# Substitutions in a nanobody designed against a STAS domain-containing protein

Target, a STAS domain-containing protein: MSSGAPAGHPHVDTSQPLVMSLPAGPTREEVARLCAELAAAPPGEVRCRIDPHADGLAAVDALARLALAARRRGHRLTFHGAGPGLTALLRLTGLDEVL

Starting binder, a 126-residue nanobody (VHH): EVQLLESGGGEVQPGGSLRLSCAASGFTFSDYLMSWYRQAPGKQREWVSTIKLGGRTFYAESVKGRFTISRDNAKNTLYLQMSSLRAEDTAVYYCAASDLLAVNVTSPRESDMDYWGQGTLVTVKP

Co-folded model of the target and the binder:
């Protein structure tokens, strides 16, 4: 029986990355919830699956907010499944240079 | 059909230089993160360098200051300029591509690479 972790060494579960999904047309509240999840999780690997129909400036804004939250918390965040329309918008807005 | 075709490998003396190329087809090259990996005889494949779709570059510590990754989106071609080559750089070099977007990630996992080339051999004579 472990009576406790050594002082100053938090227990880290590295068996699975945190997985989340970005829906098509994400609302402000949905993005805030995802950002809160990142802020609450211990720093680690995060995989975010992008809905194939996620496009438009709402999706670009969501990616920007999630990227910022991940940087602030120290997560290694990957986005998977961005379509060509979203990727083109990332280039037009300059966000491709930050991601 | 996606294809990645590496070229430019060969034999070189220590301290020499080579430029590797990777010609890409079958996908929108400018939308992809591109990486070089290498595998020396008897060793596990290892990450060498990455260039993101926005142009930021990252390097394994063992090659920093000696290798330069670059891309030409108009020619659908990825490059690796290798200088100050050492015997330890002898390996088969592989081009790899993924459409992932990465935050705080310098060396993407091999499992996240969607496409791989067949490799080109670089031999640095001792």
């Amino acid at each position: 029986m472990s009576s406790g972790a050594p002082a100053g060494h938090p227990h880290v579960d590295t068996s699975q990355p945190l997985v989340m999904s970005l829906p098509a047309g994400p609302t402000r509240e949905e993005v805030a919830r995802l950002c809160a999840e990142l802020a609450a999780a211990p720093p680690g690997e995060v995989r975010c699956r992008i809905d194939p129909h996620a496009d438009g400036l709402a999706a670009v804004d969501a990616l920007a907010r999630l990227a910022l939250a991940a940087r602030r918390r120290g997560h290694r965040l990957t986005f998977h499944g961005a379509g060509p329309g979203l990727t083109a918008l990332l280039r037009l807005t300059g966000l491709d240079e930050v991601l | 059909e996606v294809q990645l075709l590496e070229s430019g490998g060969g034999e070189v003396q220590p301290g020499g230089s080579l430029r590797l190329s990777c010609a890409a087809s079958g996908f929108t090259f400018s939308d992809y993160l591109m990486s070089w990996y290498r595998q020396a005889p008897g060793k596990q494949r290892e990450w060498v360098s990455t260039i993101k779709l926005g142009g930021r570059t990252f390097y394994a510590e063992s090659v920093k200051g000696r290798f330069t990754i670059s891309r030409d989106n108009a020619k659908n071609t990825l490059y690796l300029q290798m200088s100050s080559l050492r015997a330890e750089d002898t390996a088969v070099y592989y081009c790899a591509a993924s459409d992932l977007l990465a935050v705080n990630v310098t060396s993407p996992r091999e499992s996240d690479m969607d496409y791989w080339g067949q490799g080109t051999l670089v031999t640095v004579k001792p």

Residues are numbered sequentially along each chain, not by an antibody scheme. The site centres on the target strand from Arg76 to His80, with which the binder's CDR3 loop forms backbone hydrogen bonds. Here the target offers hydrophobic side chains, including Leu77, Phe79, Leu90 and Leu99, and charged ones, including Glu45, Arg47 and Arg71. The binder's CDR1 meets target Thr87 and Arg91, while CDR2 lies against target Asp96 and Leu99.

All structures and binding outcomes described here are computed, not measured. Each variant is built on and compared with the best design so far, called the template.

## 1. L101F

Binder Leu101, in CDR3, forms a backbone hydrogen bond with target Phe79 and nestles against Phe79, Leu90 and Leu99. The binder with L101F is predicted to underperform the template by a wide margin. No reliable pose emerges, but the rigid aromatic ring may fit this hydrophobic patch poorly. The starting design remains the template.

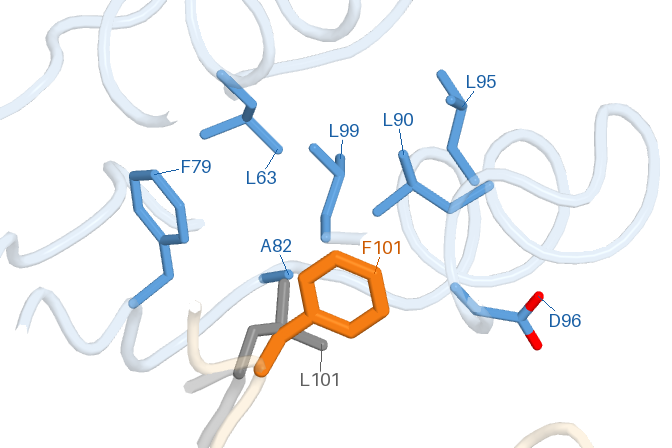
L101F with target Phe79, Leu90 and Leu99, showing the old side chain in gray, the new in orange and target residues in blue. Each close-up shows one of several predicted models, with close polar atoms joined by dashes; the text follows the consensus of the predictions, so the two can differ.

## 2. N104M

Binder Asn104, in CDR3, rests against target Arg71 and hydrogen-bonds to the backbone of His75. Judged against the template, N104M confers greatly diminished predicted binding and is not kept. The variant cannot be placed with confidence. Methionine lacks the side-chain amide, so the bond to the target backbone is probably lost.

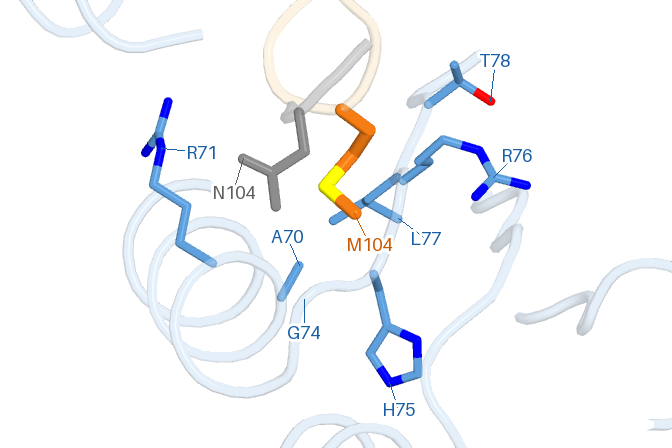
N104M laid onto the template's pose, with target Arg71, His75 and Arg76.

## 3. G54R

Here G54R is examined, at a CDR2 glycine that only grazes target Asp96 and Glu97. Modelled binding is sharply diminished, and the template stands. The bound arrangement is uncertain. Although arginine would complement these acidic neighbours in charge, the loop may need the small size or backbone flexibility of glycine.

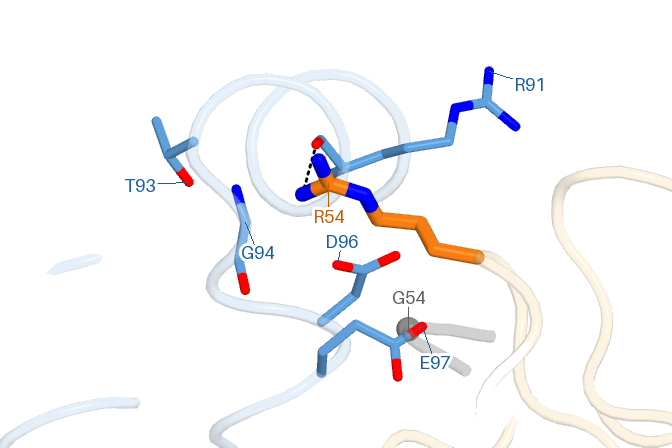
G54R with target Arg91, Asp96 and Glu97.

## 4. V105D

Binder Val105, in CDR3, leans on target Arg76. The V105D variant is predicted to be far less able to bind, and valine is retained.

Asp105 finds no stable partner and the pose shifts. Binder Leu101 loses target Leu99, and binder Val103 loses target Ala67 and Arg71. Binder Arg56, Leu100 and Ala102 instead meet target Glu97, Thr78 and Leu99, respectively. Nonpolar packing against Arg76 appears to hold the loop in a way that an opposite charge does not.

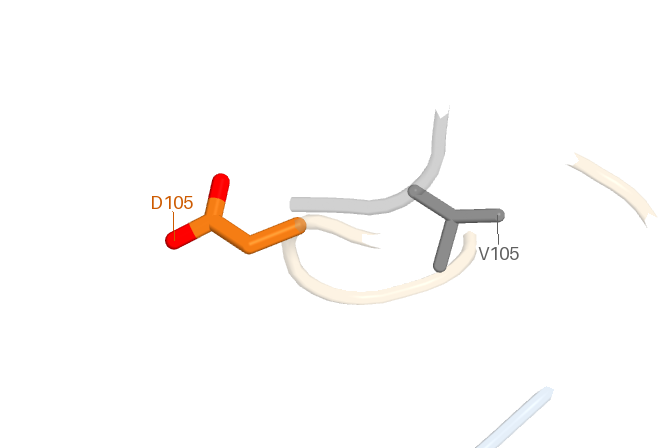
V105D with the template laid onto the new pose and no target residue close enough to draw.

## 5. L101A

L101A shortens the binder leucine that lies against target Phe79, Leu90 and Leu99. The resulting binder is expected to fall far below the template and is set aside. It has no dependable pose. Alanine could still make the backbone hydrogen bond, which suggests that the packing of the leucine side chain matters in its own right.

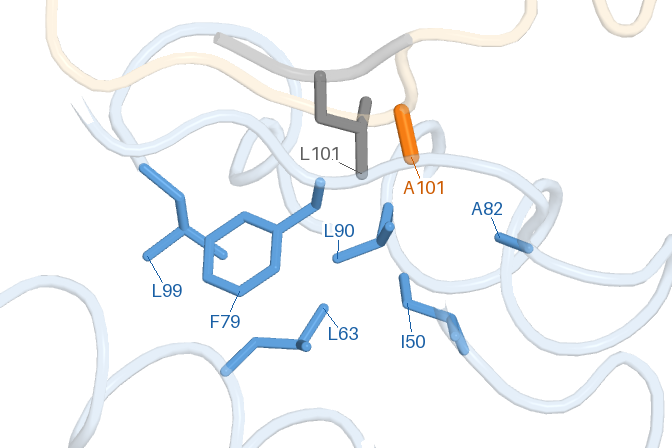
L101A with target Leu63, Phe79, Leu90 and Leu99.

## 6. L101W

L101W puts the largest aromatic side chain where binder Leu101 meets target Phe79, Leu90 and Leu99. Relative to the template, it confers much weaker computed binding, so leucine stays. No trustworthy complex is obtained. Taken with phenylalanine and alanine, tryptophan suggests that this patch selects for size and shape as well as hydrophobicity.

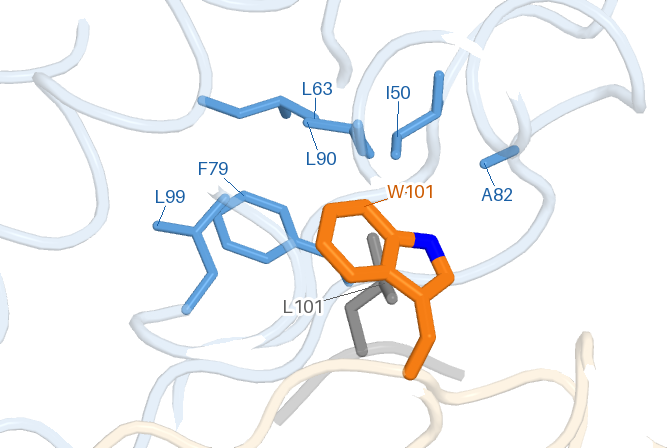
L101W with target Ile50, Phe79, Leu90 and Leu99.

## 7. S107E

Here S107E is examined, at a CDR3 serine with no persistent target contact. Predicted binding is enhanced, and this variant becomes the template.

Glu107 only brushes target Arg76, while binder Arg109 now sits near the like-charged target Arg47. These contacts do not readily explain the gain. An added negative charge may suit this arginine-rich surface even without a salt bridge.

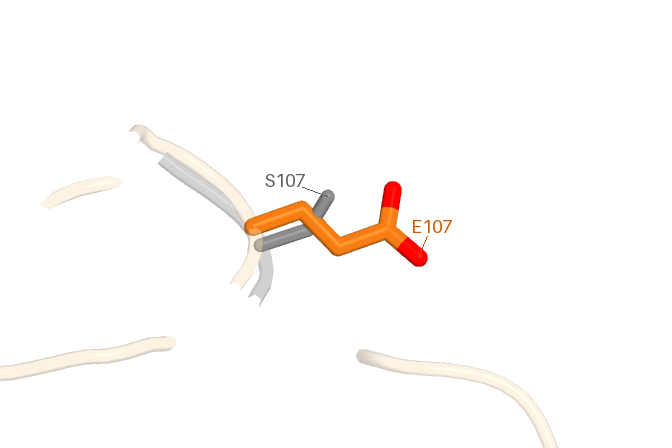
S107E, with no target residue near enough to be shown.

## 8. N104V

N104V replaces the binder asparagine that touches target Arg71 and bonds to the His75 backbone. The substitution is expected to leave the binder much less able to bind and is dropped. Its placement on the target is unresolved. Like methionine, valine offers no side-chain hydrogen bond donor, and its branching may also constrain the loop.

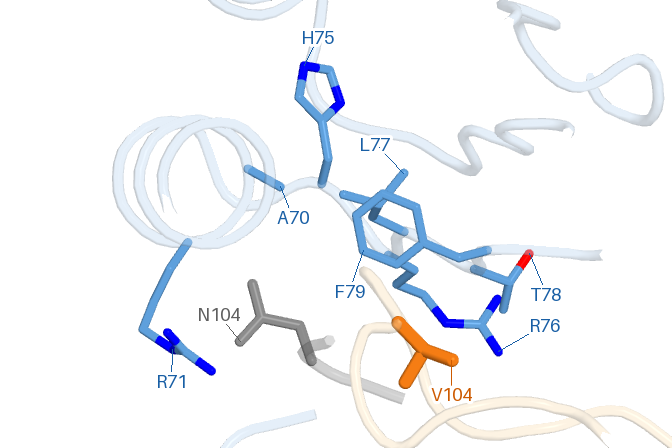
N104V superposed on the template's pose, with target Arg71, His75 and Leu77.

## 9. L101I

L101I exchanges the binder leucine contacting target Phe79, Leu90 and Leu99 for its isomer. In the prediction, this binder greatly underperforms the template, which is retained.

Ile101 keeps the backbone bond to target Phe79 but packs against Ala82 in place of leucine's partners. Binder Lys52, Leu53 and Val103 lose target Leu99, Asp96 and Arg71, respectively, although binder Asp112 gains a salt bridge to target Arg76. Branching closer to the backbone seems to keep the side chain from reaching into the patch, despite an unchanged volume.

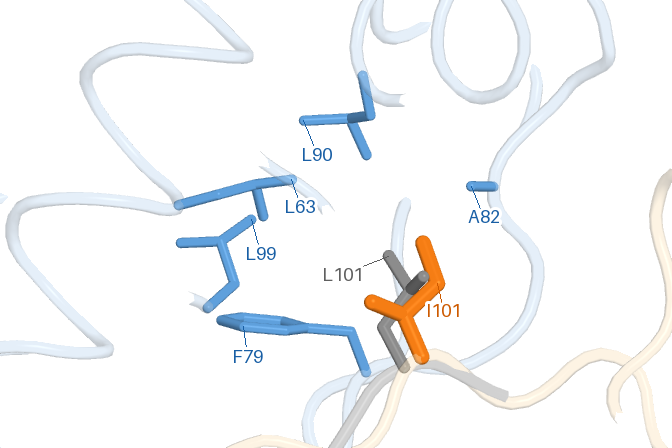
L101I with target Phe79, Ala82, Leu90 and Leu99.

## 10. D112S

Binder Asp112, in CDR3, forms a salt bridge with target Arg47. Compared with the template, D112S confers markedly poorer modelled binding and is not adopted. No convincing pose is found. Serine is small and polar but uncharged, so loss of the ion pair is the likely cost.

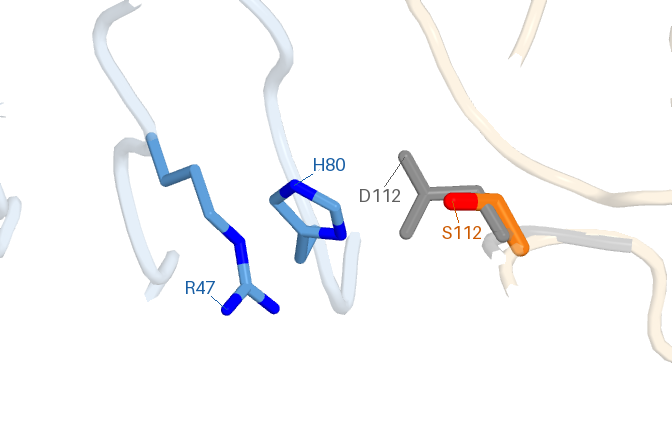
D112S with target Arg47 and His80.

## 11. N104E

Here N104E is examined, replacing the binder amide that lies by target Arg71 and bonds to the His75 backbone. Computed binding drops steeply, and Asn104 is kept. The new contacts cannot be assigned reliably. Glutamate might attract the nearby arginines, but it is longer and cannot donate a hydrogen bond, which may matter more.

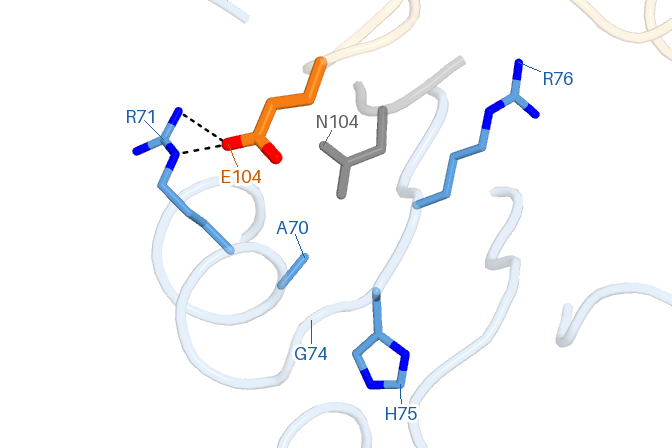
N104E with target Arg71, Gly74, His75 and Arg76.

## 12. D112R

D112R reverses the charge of the binder aspartate paired with target Arg47. The variant is predicted to be far less capable of binding and is discarded. Its pose is uncertain, but an arginine facing Arg47 would plausibly turn attraction into repulsion.

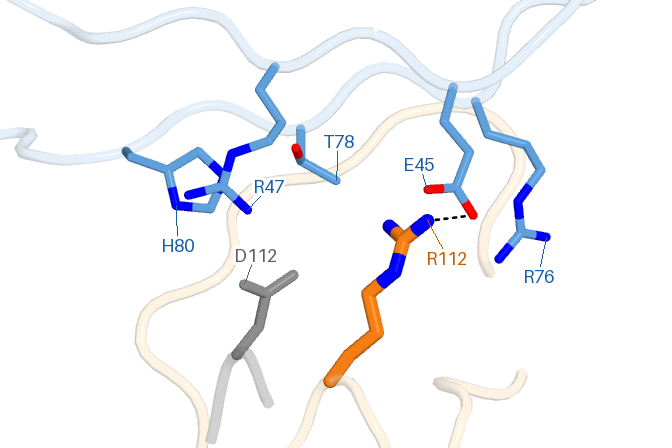
D112R with target Glu45, Arg47, Arg76 and His80.

## 13. L100W

Binder Leu100, in CDR3, sits against target His80. The binder with L100W is expected to trail the template badly, so leucine remains. No well-defined complex results. The bulky indole may crowd the target strand and disturb the backbone pairing of neighbouring binder Leu101.

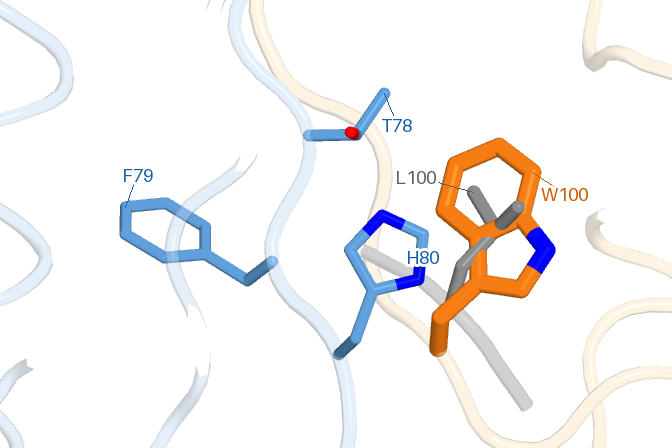
L100W with target Thr78, Phe79 and His80.

## 14. R109L

Binder Arg109, in CDR3, packs against target Glu45 and forms a salt bridge with it, while lying close to the positive Arg47. Judged against the template, R109L confers severely reduced predicted binding and is not carried forward. The binder has no reliable placement. Pairing with Glu45 probably outweighs any repulsion that leucine would relieve.

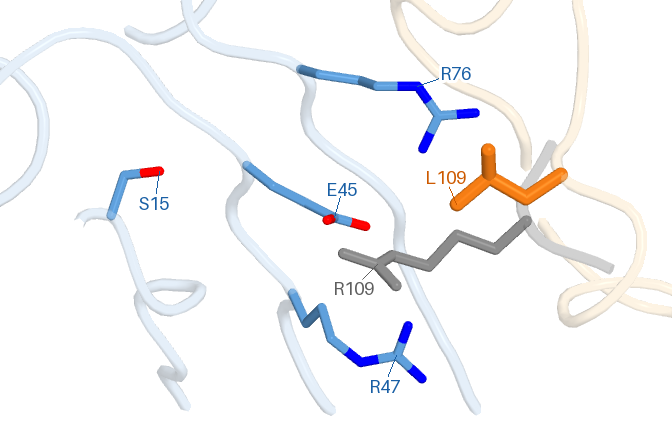
R109L with target Glu45, Arg47 and Arg76.

## 15. D112M

Here D112M is examined, putting a flexible nonpolar side chain in place of the binder's partner for target Arg47. Modelled binding is strongly diminished, and the template is unchanged. No pose can be trusted. Serine, arginine and methionine all remove the carboxylate, pointing to the salt bridge as the shared loss.

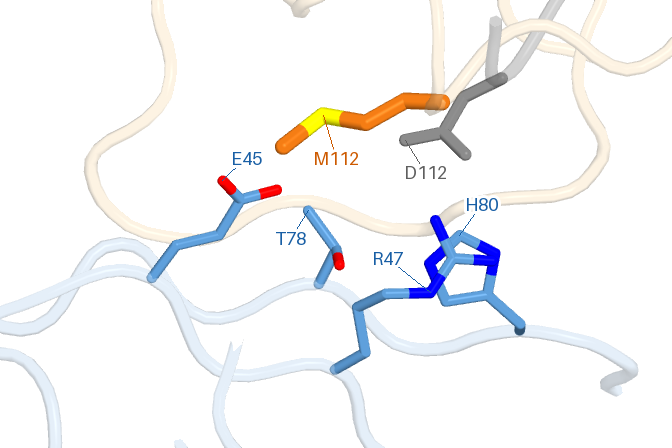
D112M with target Arg47, Thr78 and His80.

## 16. D99N

Binder Asp99, in CDR3, makes no lasting contact with the target. The D99N variant is predicted to be better able to bind and becomes the template, retaining S107E.

Asn99 hydrogen-bonds to the backbone of target Ala82, in the loop after the central strand. Asparagine is close to aspartate in size but is neutral and can donate a hydrogen bond, which probably makes it a better partner for this backbone.

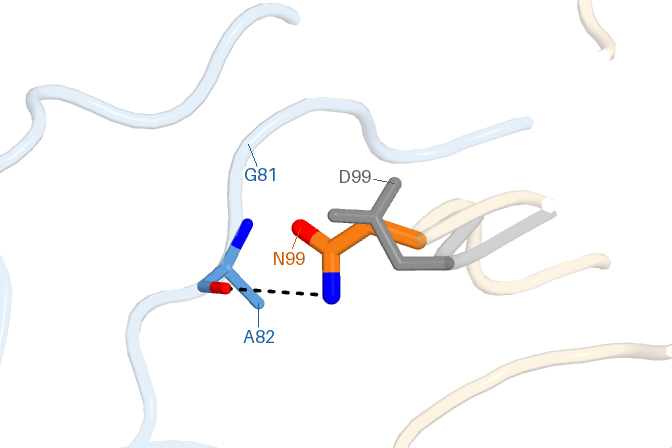
D99N with target Gly81 and Ala82.

## 17. N104H

In the current template, binder Asn104 bonds to the backbone of target His75 and touches Arg76. The binder with N104H is computed to perform far worse than the template and is not kept.

His104 lies against target Arg71 without the His75 bond, and binder Lys52 and Leu101 both lose target Leu99. Elsewhere, binder Arg56 bonds to the target Glu97 backbone, the binder Glu107 backbone bonds to target Arg76, binder Leu100 meets target Thr78, and binder Arg109 is no longer near target Arg47. These changes evidently do not compensate. As with the other replacements, the likely deficit is the particular hydrogen-bonding geometry of asparagine.

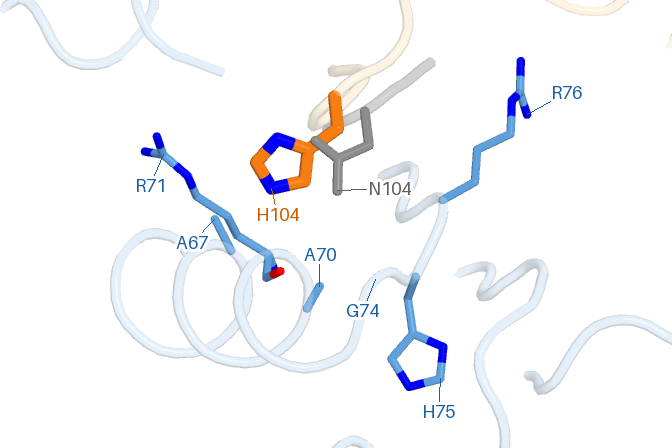
N104H with target Arg71, His75 and Arg76.

## 18. N99F

Binder Asn99 hydrogen-bonds to the backbone of target Ala82. Set against the template, N99F confers much lower predicted binding, and asparagine stays.

Phe99 rests on target Gly83 and Thr87, with no bond to Ala82. Binder Leu100 trades target His80 for Thr78, which binder Ala102 also touches. The ring seems to rearrange the adjoining CDR3 contacts while offering too little in return for the hydrogen bond.

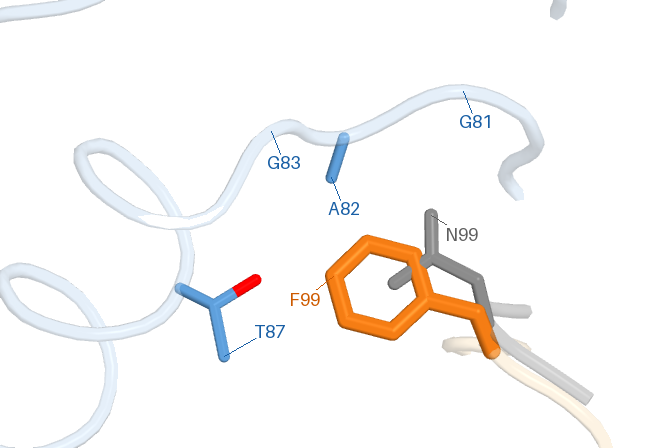
N99F with target Ala82, Gly83 and Thr87.

## 19. S98G

Here S98G is examined, at a CDR3 serine without a stable target contact. Predicted binding is enhanced, and the substitution joins the template.

Gly98 makes no sustained contact either, but binder Leu100 now reaches target Thr78 while keeping His80. The effect appears indirect: the backbone freedom of glycine may let the loop settle against the target strand.

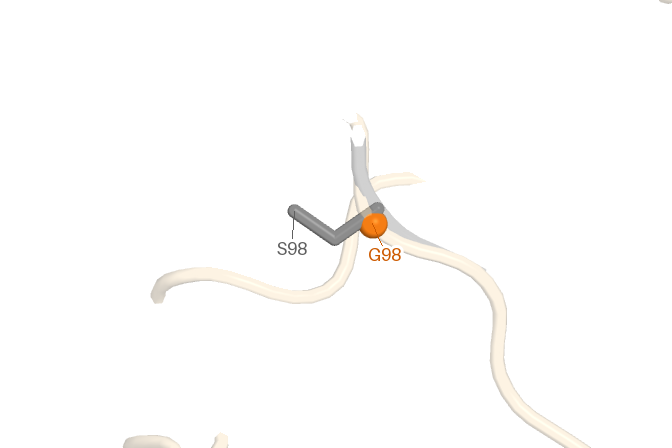
S98G, with no target residue within drawing distance.

## The final design and what the target favors

The best design overall carries S98G+D99N+S107E. It is predicted to bind far better than the starting nanobody, and its interface is modelled with confidence.

Final sequence: EVQLLESGGGEVQPGGSLRLSCAASGFTFSDYLMSWYRQAPGKQREWVSTIKLGGRTFYAESVKGRFTISRDNAKNTLYLQMSSLRAEDTAVYYCAAGNLLAVNVTEPRESDMDYWGQGTLVTVKP

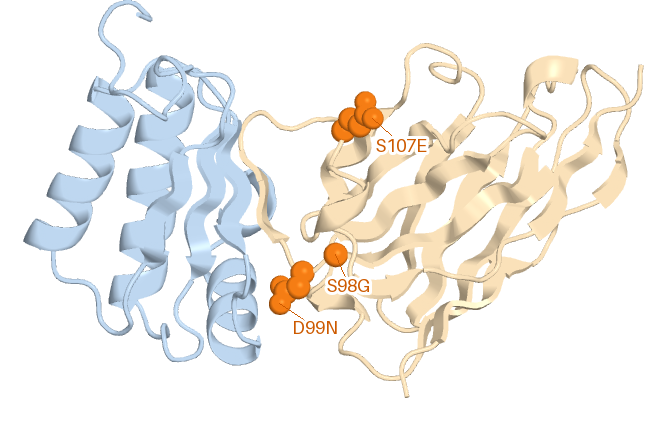
The final complex, with the target in pale blue, the binder in pale orange and the S98G+D99N+S107E positions as orange spheres.

The predictions favor a CDR3 that runs along the target strand, with binder Leu101 and Val103 making backbone bonds to target Phe79 and Leu77. At binder position 101 they prefer leucine, seated against target Phe79, Leu90 and Leu99, over smaller, aromatic or differently branched residues. Modest aliphatic side chains suit the nearby positions, with binder Leu100 on target Thr78 and His80, and binder Val105 on target Arg76.

Around this core, they favor asparagines at binder positions 99 and 104, bonded to the target backbone at Ala82 and His75. They also favor matched charges, with binder Arg109 facing target Glu45 and binder Asp112 facing target Arg47. Binder Gly98 and Glu107 appear to help with little direct contact. The salt bridge from binder Asp31 to target Arg91 and the packing of binder Lys52 on target Leu99 complete the interface, although these binder residues, like Val103, are not varied here.

The predictions disfavor aromatic bulk at binder positions 99 to 101, replacement of Asn104, and removal of either CDR3 salt bridge. They also argue against adding a charge merely because an opposite one lies nearby, as in G54R, N104E and V105D. In this series, the predicted gains come from positions that had no stable target contact, with the existing anchors left intact.